Antibody Fv variants against the sulfurtransferase TusA

The target was sulfurtransferase TusA from Gammaproteobacteria, with the sequence: MTNHPERVSVQPRAGVLSADVTVDARQLPCPQPLLLMRRALRAQAPGTLLEVLATDPGSWRDFHSFARLSGTQLVRAEEREDHYCYWLRASE

The starting Fv, numbered sequentially along each chain, was: VH: EVQLVQSGAEVKKPGASVKVSCKASGYTFTSSLMHWVRQAPGQGLEWIGYINPSRGSTTYARKFQGRVTMTADTSTSTVYMELSSLRSEDTAVYYCARQDPDTPYESWYWGQGTLVTVSS VL: DVQVTQSPSSLSASVGDRVTITCRSSQSNEILNIINYFSWYLHKPGKAPQLLIYEASSRASGVPDRFSGSGSGTDFTLTISSLQPEDFATYYCQQDRGYPLTFGQGTKVEIK

All structures and binding outcomes described here were computed, not measured.

Light-chain L32D pushed predicted binding downward from the starting design. In CDR-L1, Leu32 had rested against target Leu34, Leu35 and Phe66, a hydrophobic patch of helical residues. With aspartate there, the Fv could not be placed reliably. Burying a carboxylate among nonpolar side chains is costly, which probably explained the decline. The starting design remained the current lead.

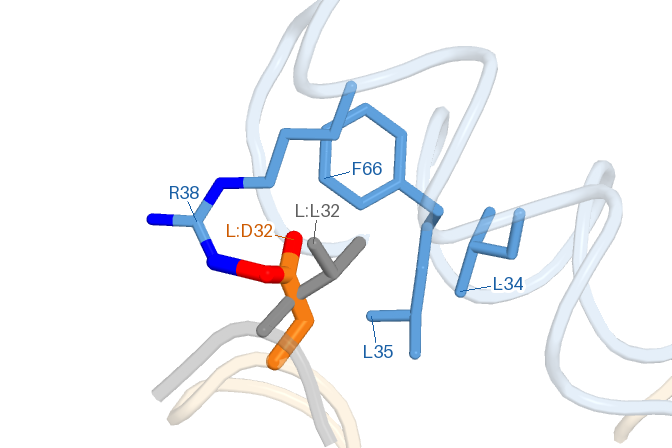
Light-chain L32D near target Leu34, Leu35, Arg38 and Phe66, with the old side chain gray, the new one orange and target residues blue. Dashes in these pictures mark polar contacts in a single prediction; some don't hold up in repeat predictions, and the text doesn't count them.

When heavy-chain P104Y was introduced, the predicted result was impaired binding. Pro104 of CDR-H3 had lain against target Trp60 and Arg61, whereas the tyrosine design gave no dependable binding geometry. The large aromatic ring may have been hard to accommodate there, and the change was dropped.

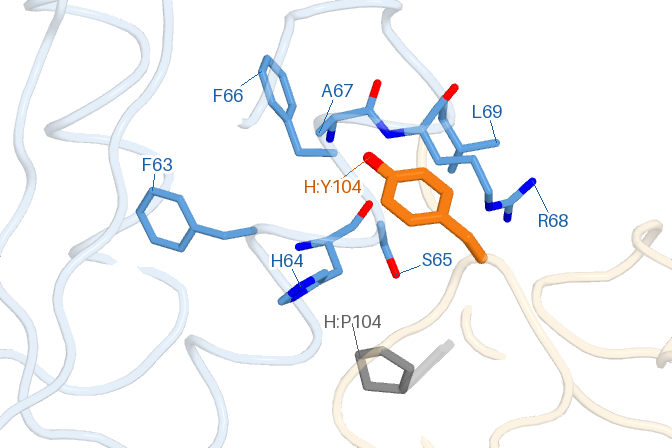
Heavy-chain P104Y laid onto the earlier design's pose, beside target residues Phe63 through Leu69.

Light-chain E55S gave a design expected to bind about as well as the current lead. Glu55 of CDR-L2 had formed a hydrogen bond to target Ser65 and a salt bridge with target Arg68. Serine only grazed that arginine, but light-chain Tyr37 gained packing and a hydrogen bond with target Ser65, which may have offset the loss. Glutamate was retained.

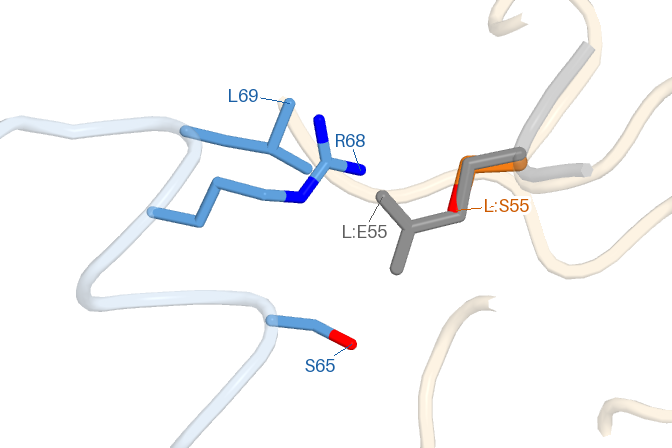
Light-chain E55S with target Ser65, Arg68 and Leu69.

Together, heavy-chain Q99E and P101I and light-chain D96H lowered predicted binding. Heavy-chain Gln99 had made no lasting contact and Pro101 had only brushed target Trp60, but light-chain Asp96 had held target Arg61 through a salt bridge and a backbone hydrogen bond. The new complex was too uncertain to interpret. Loss of the charge pair was a plausible cause, although the three changes could not be separated. None was kept.

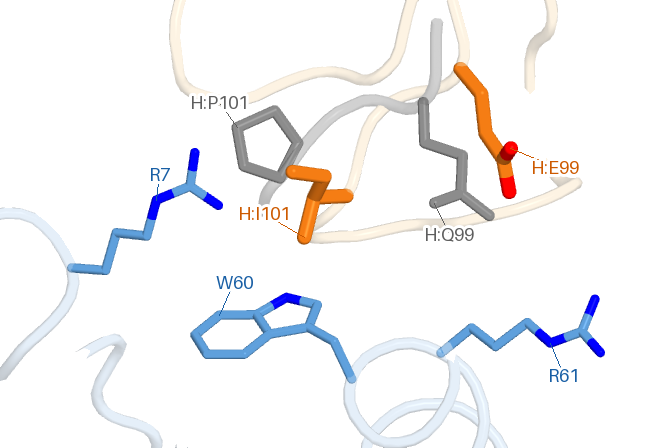
Heavy-chain P101I and Q99E with target Arg7, Trp60 and Arg61.

With heavy-chain P104Q and light-chain I35Q introduced, the computed verdict was weaker binding. The proline had contacted target Trp60 and Arg61, and the isoleucine had sat against target Ser65, Phe66 and Leu69. No convincing pose emerged with the glutamines. Polar amides were probably poor substitutes for nonpolar packing at one or both sites, and the current lead stood.

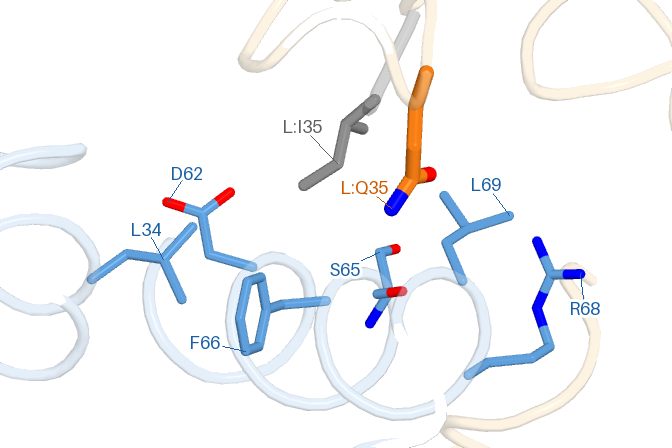
Light-chain I35Q laid onto the earlier design's pose, near target Ser65, Phe66 and Leu69.

Heavy-chain N52H and P101F made the Fv a better predicted binder. In CDR-H2, His52 reached target Pro57, where asparagine had made no stable contact. In CDR-H3, Phe101 replaced a glancing touch on target Trp60 with packing against target Pro57, Trp60 and Arg61 and a backbone hydrogen bond to the tryptophan. The pose shifted, and heavy-chain Tyr105 lost contact with target Arg68. The broad phenyl ring plausibly covered this helical surface better than proline, although neither change was tested alone. This design became the current lead.

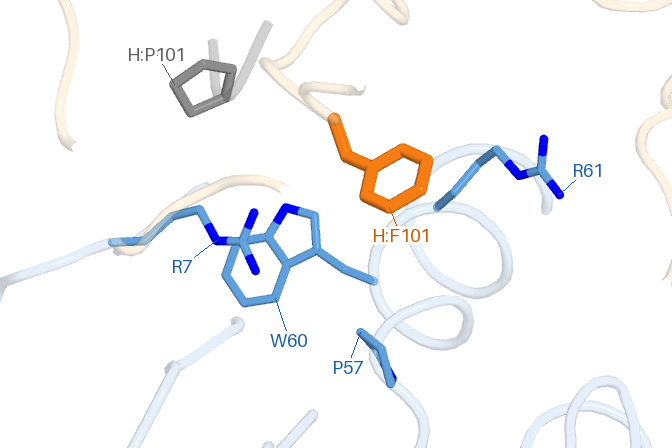
Heavy-chain P101F with target Pro57, Trp60 and Arg61, the old binder laid onto the new pose.

Heavy-chain H52N, D102M and P104L moved predicted binding upward. Asp102 had lacked a steady partner, whereas Met102 lay against target Trp60 and the strand residue Glu79. Leu104 met target Arg61, while Pro104 in the shifted pose had only skimmed target Arg68. Light-chain Tyr37 gained hydrogen bonds to the backbone of target Arg61 and Asp62, and heavy-chain Glu106 lost a salt bridge with that arginine. The restored Asn52 scarcely reached target Pro57, suggesting that histidine was dispensable here. Added nonpolar contact from CDR-H3 may have outweighed the losses, and all three changes entered the current lead.

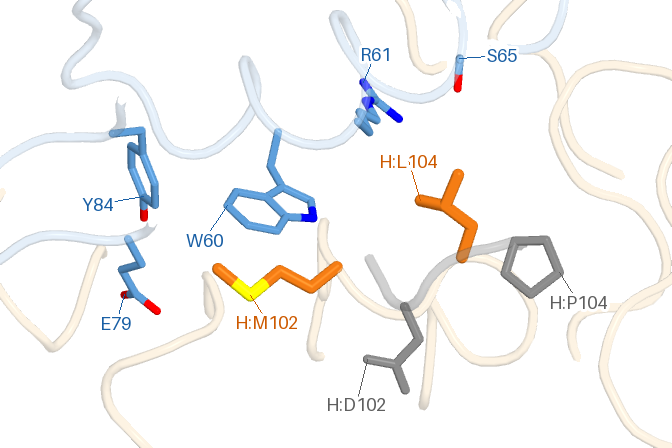
Heavy-chain D102M and P104L with target Trp60, Arg61 and Glu79.

When heavy-chain M102Y was combined with light-chain L32V and Y37S, predicted binding was essentially unchanged. The pose, however, was different. Heavy-chain residue 102 left target Trp60 and Glu79 for target Leu34, Asp62, Ser65, Phe66 and Leu69, hydrogen bonding to the aspartate. Light-chain residue 32 moved from its hydrophobic patch to target Val21 and Ala40, and light-chain residue 37 exchanged target Arg61 and Asp62 for a hydrogen bond to target Arg39. So different an arrangement said little about each change in the earlier pose, and the design was not adopted.

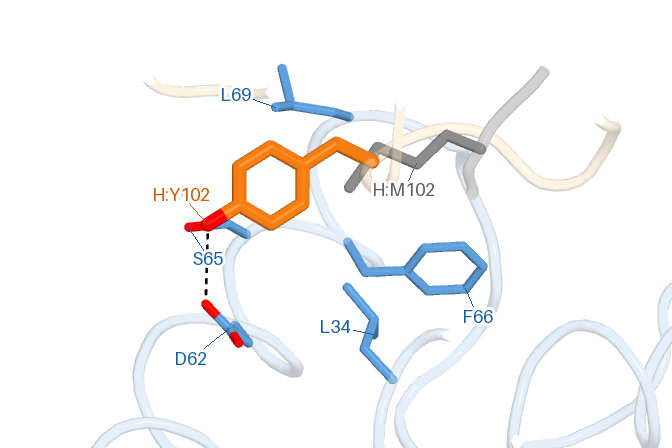
Heavy-chain M102Y with target Leu34, Asp62 and Phe66, the old binder laid onto the new pose.

Heavy-chain M102P with light-chain I34F yielded a design expected to bind far worse. Pro102 lost the methionine's contacts with target Trp60 and Glu79, while light-chain Phe34 touched target Phe66, Leu69 and Ser70, as isoleucine had. The pose shifted, separating heavy-chain Leu104 from target Arg61 and light-chain Ile35 from target Ser65, and breaking the hydrogen bond from light-chain Tyr37 to the arginine's backbone. Proline may have distorted CDR-H3, or the larger ring may have displaced CDR-L1. Both changes were discarded.

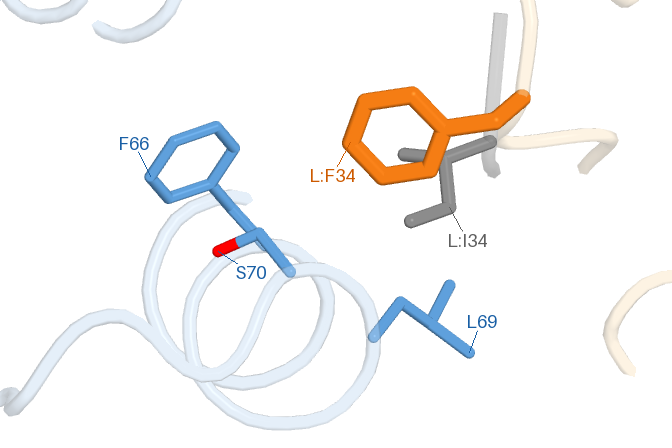
Light-chain I34F with target Phe66, Leu69 and Ser70.

Heavy-chain S31N and D100E with light-chain S58N drove predicted binding sharply downward. None of the original residues had engaged the target consistently. Heavy-chain Asn31 hydrogen bonded to target Glu79 and Tyr84 and leaned on the latter, Glu100 remained unengaged, and light-chain Asn58 just reached target Arg68. Heavy-chain Leu33 gained contact with target Pro57, while heavy-chain Leu104 lost target Arg61. These contacts did not explain so large a decline, and the current lead was retained.

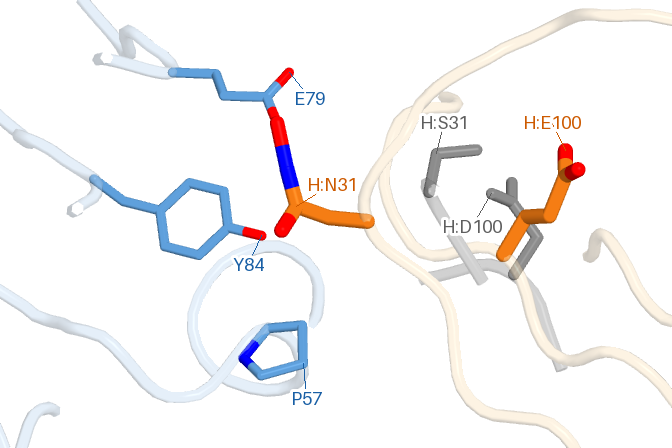
Heavy-chain S31N and D100E with target Pro57, Glu79 and Tyr84.

On introduction of light-chain I35V, the prediction was severely impaired binding. Ile35 had fitted against target Ser65 and Phe66, and the valine design could not be positioned with confidence. Because valine is also nonpolar and branched but one carbon smaller, the site appeared to need the full reach of isoleucine, which was kept.

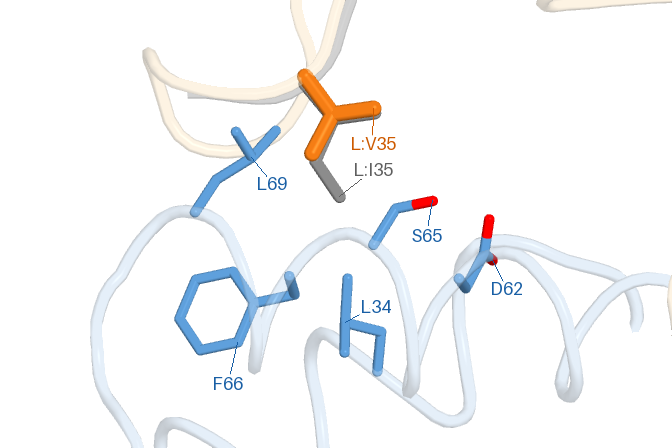
Light-chain I35V with target Ser65, Phe66 and Leu69.

Light-chain Y37R made the Fv a poorer predicted binder. Tyr37 had lain against target Arg61 and hydrogen bonded to target Asp62 and to the backbone of both residues. Arg37 preserved the packing and backbone bond with target Arg61, formed a salt bridge with target Asp62 and bonded to target Ser65, but it also brought two positive charges close together. In the heavy chain, Leu33, Met102 and Glu106 gained contacts with target Pro57, Tyr84 and Arg61, respectively, while Leu104 lost its contact. Repulsion from target Arg61 may have outweighed the gains, and tyrosine stayed.

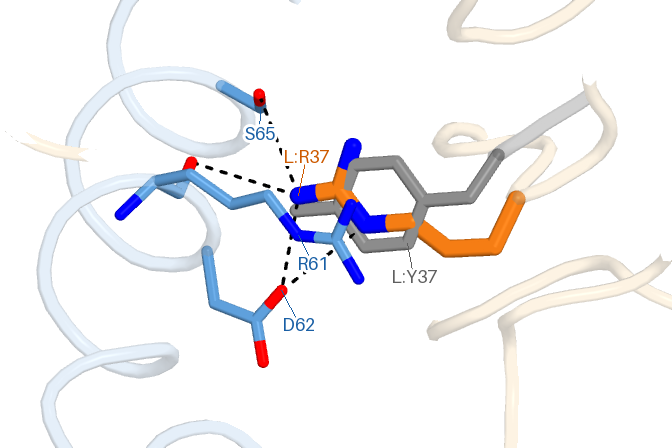
Light-chain Y37R with target Arg61, Asp62 and Ser65.

Heavy-chain S107K sent predicted binding steeply down. Neither serine nor lysine at this CDR-H3 position made a persistent target contact, although heavy-chain Leu104 again came away from target Arg61. An indirect effect on loop shape was possible, but the contacts left the size of the loss unexplained. The change was not carried forward.

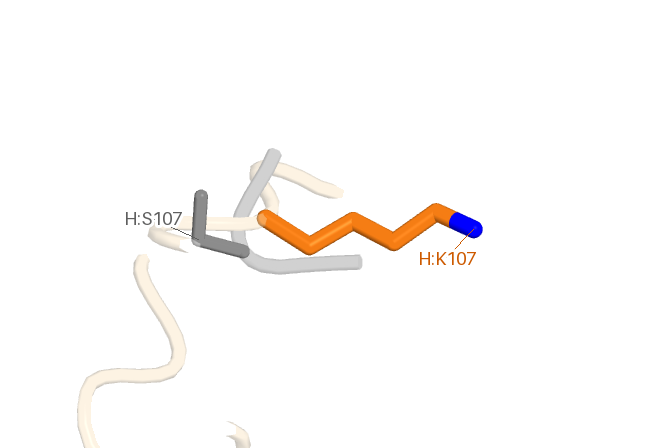
Heavy-chain S107K, with no target residue near enough to be drawn.

With heavy-chain F101R and light-chain I35P in place, the computed verdict was much weaker binding. In the current lead, Phe101 covered target Pro57, Gly58 and Arg61, and Ile35 met target Ser65 and Phe66. The new design had no trustworthy pose. A positive charge near target Arg61, or a short, rigid proline in CDR-L1, could each have been responsible, and neither was kept.

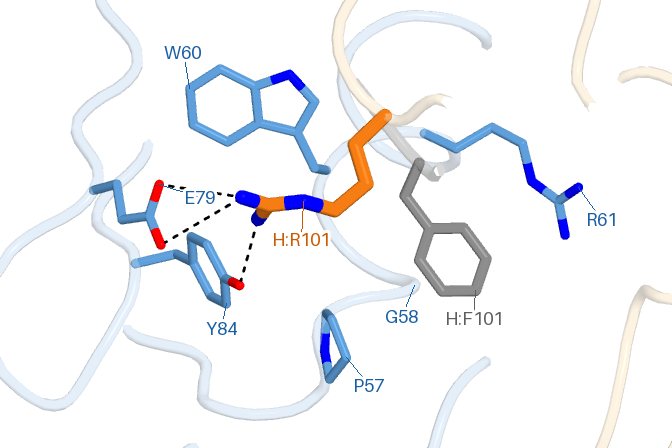
Heavy-chain F101R with target Pro57, Gly58, Trp60 and Arg61.

Heavy-chain F101N alone produced a design expected to bind far less well. No reliable complex was obtained once a small polar amide replaced the ring that had covered target Pro57, Gly58 and Arg61. This single change supported the inference that a large nonpolar surface mattered at this position, and phenylalanine was retained.

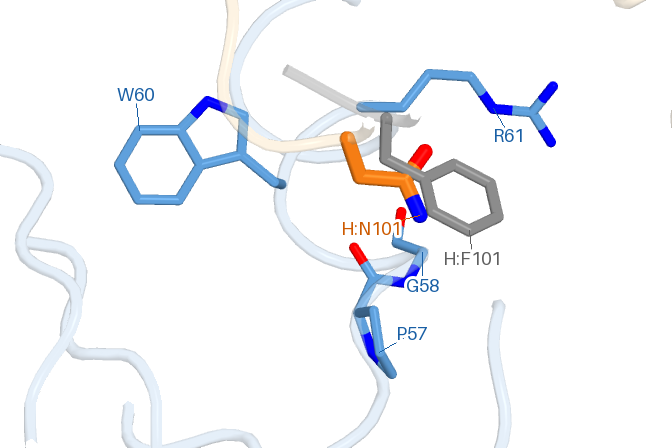
Heavy-chain F101N with target Pro57, Gly58, Trp60 and Arg61.

Light-chain G98R raised predicted binding. Neither glycine nor arginine at this CDR-L3 position held a steady target contact, but the adjacent light-chain Arg97 newly rested against Pro31 in a target loop. Replacing a flexible glycine may have favored a loop shape that presented its neighbor to the target. This design became the current lead.

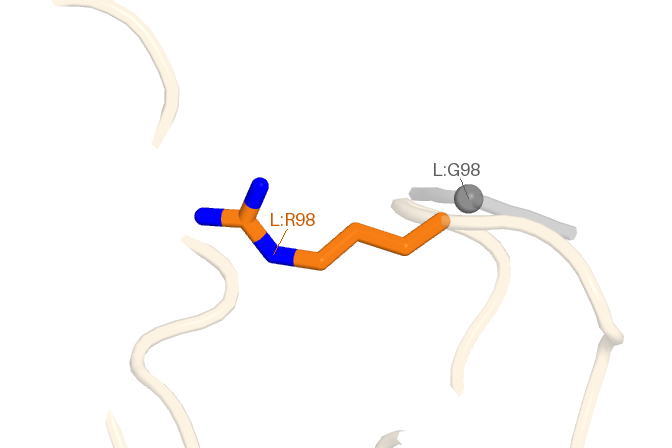
Light-chain G98R, with no target residue within drawing range.

That design was the best overall, with a confidently modelled interface and far better predicted binding than the start. It carried heavy-chain P101F, D102M and P104L and light-chain G98R, and its sequence was: VH: EVQLVQSGAEVKKPGASVKVSCKASGYTFTSSLMHWVRQAPGQGLEWIGYINPSRGSTTYARKFQGRVTMTADTSTSTVYMELSSLRSEDTAVYYCARQDFMTLYESWYWGQGTLVTVSS VL: DVQVTQSPSSLSASVGDRVTITCRSSQSNEILNIINYFSWYLHKPGKAPQLLIYEASSRASGVPDRFSGSGSGTDFTLTISSLQPEDFATYYCQQDRRYPLTFGQGTKVEIK

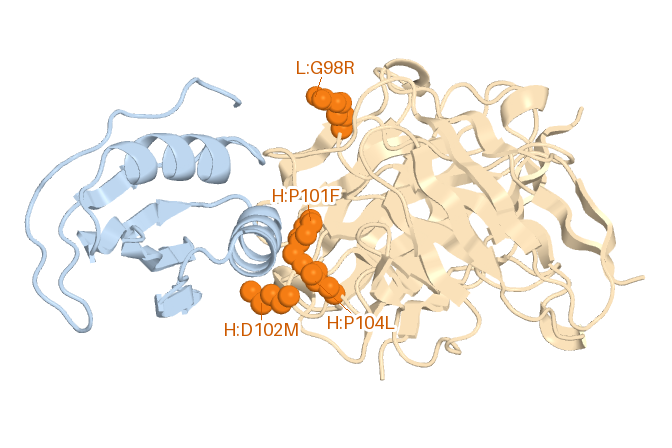
The final complex, with the target pale blue, the binder pale orange and side chains differing from the start as orange spheres.

Overall, the predictions favored nonpolar coverage of two largely helical target surfaces. Around target Pro57, Trp60 and Arg61, they favored an aromatic ring at heavy-chain 101, with methionine at 102 and leucine at 104, although the latter two were introduced only together. Around target Leu34, Leu35, Phe66 and Leu69, they favored the aliphatic light-chain residues Leu32, Ile34 and Ile35. Light-chain Tyr37 and Asp96 supplied hydrogen bonding to target Asp62 and a countercharge for target Arg61, respectively. Light-chain Ile31 and Arg97 met target Pro31, with Arg98 apparently helping indirectly, while light-chain Glu55 tolerated serine. The predictions disfavored aspartate at light-chain 32, a shorter side chain at light-chain 35, arginine at light-chain 37, polar residues at heavy-chain 101, tyrosine at heavy-chain 104 and lysine at heavy-chain 107. Designs that gained polar contacts while parting heavy-chain Leu104 from target Arg61 were also predicted to bind worse.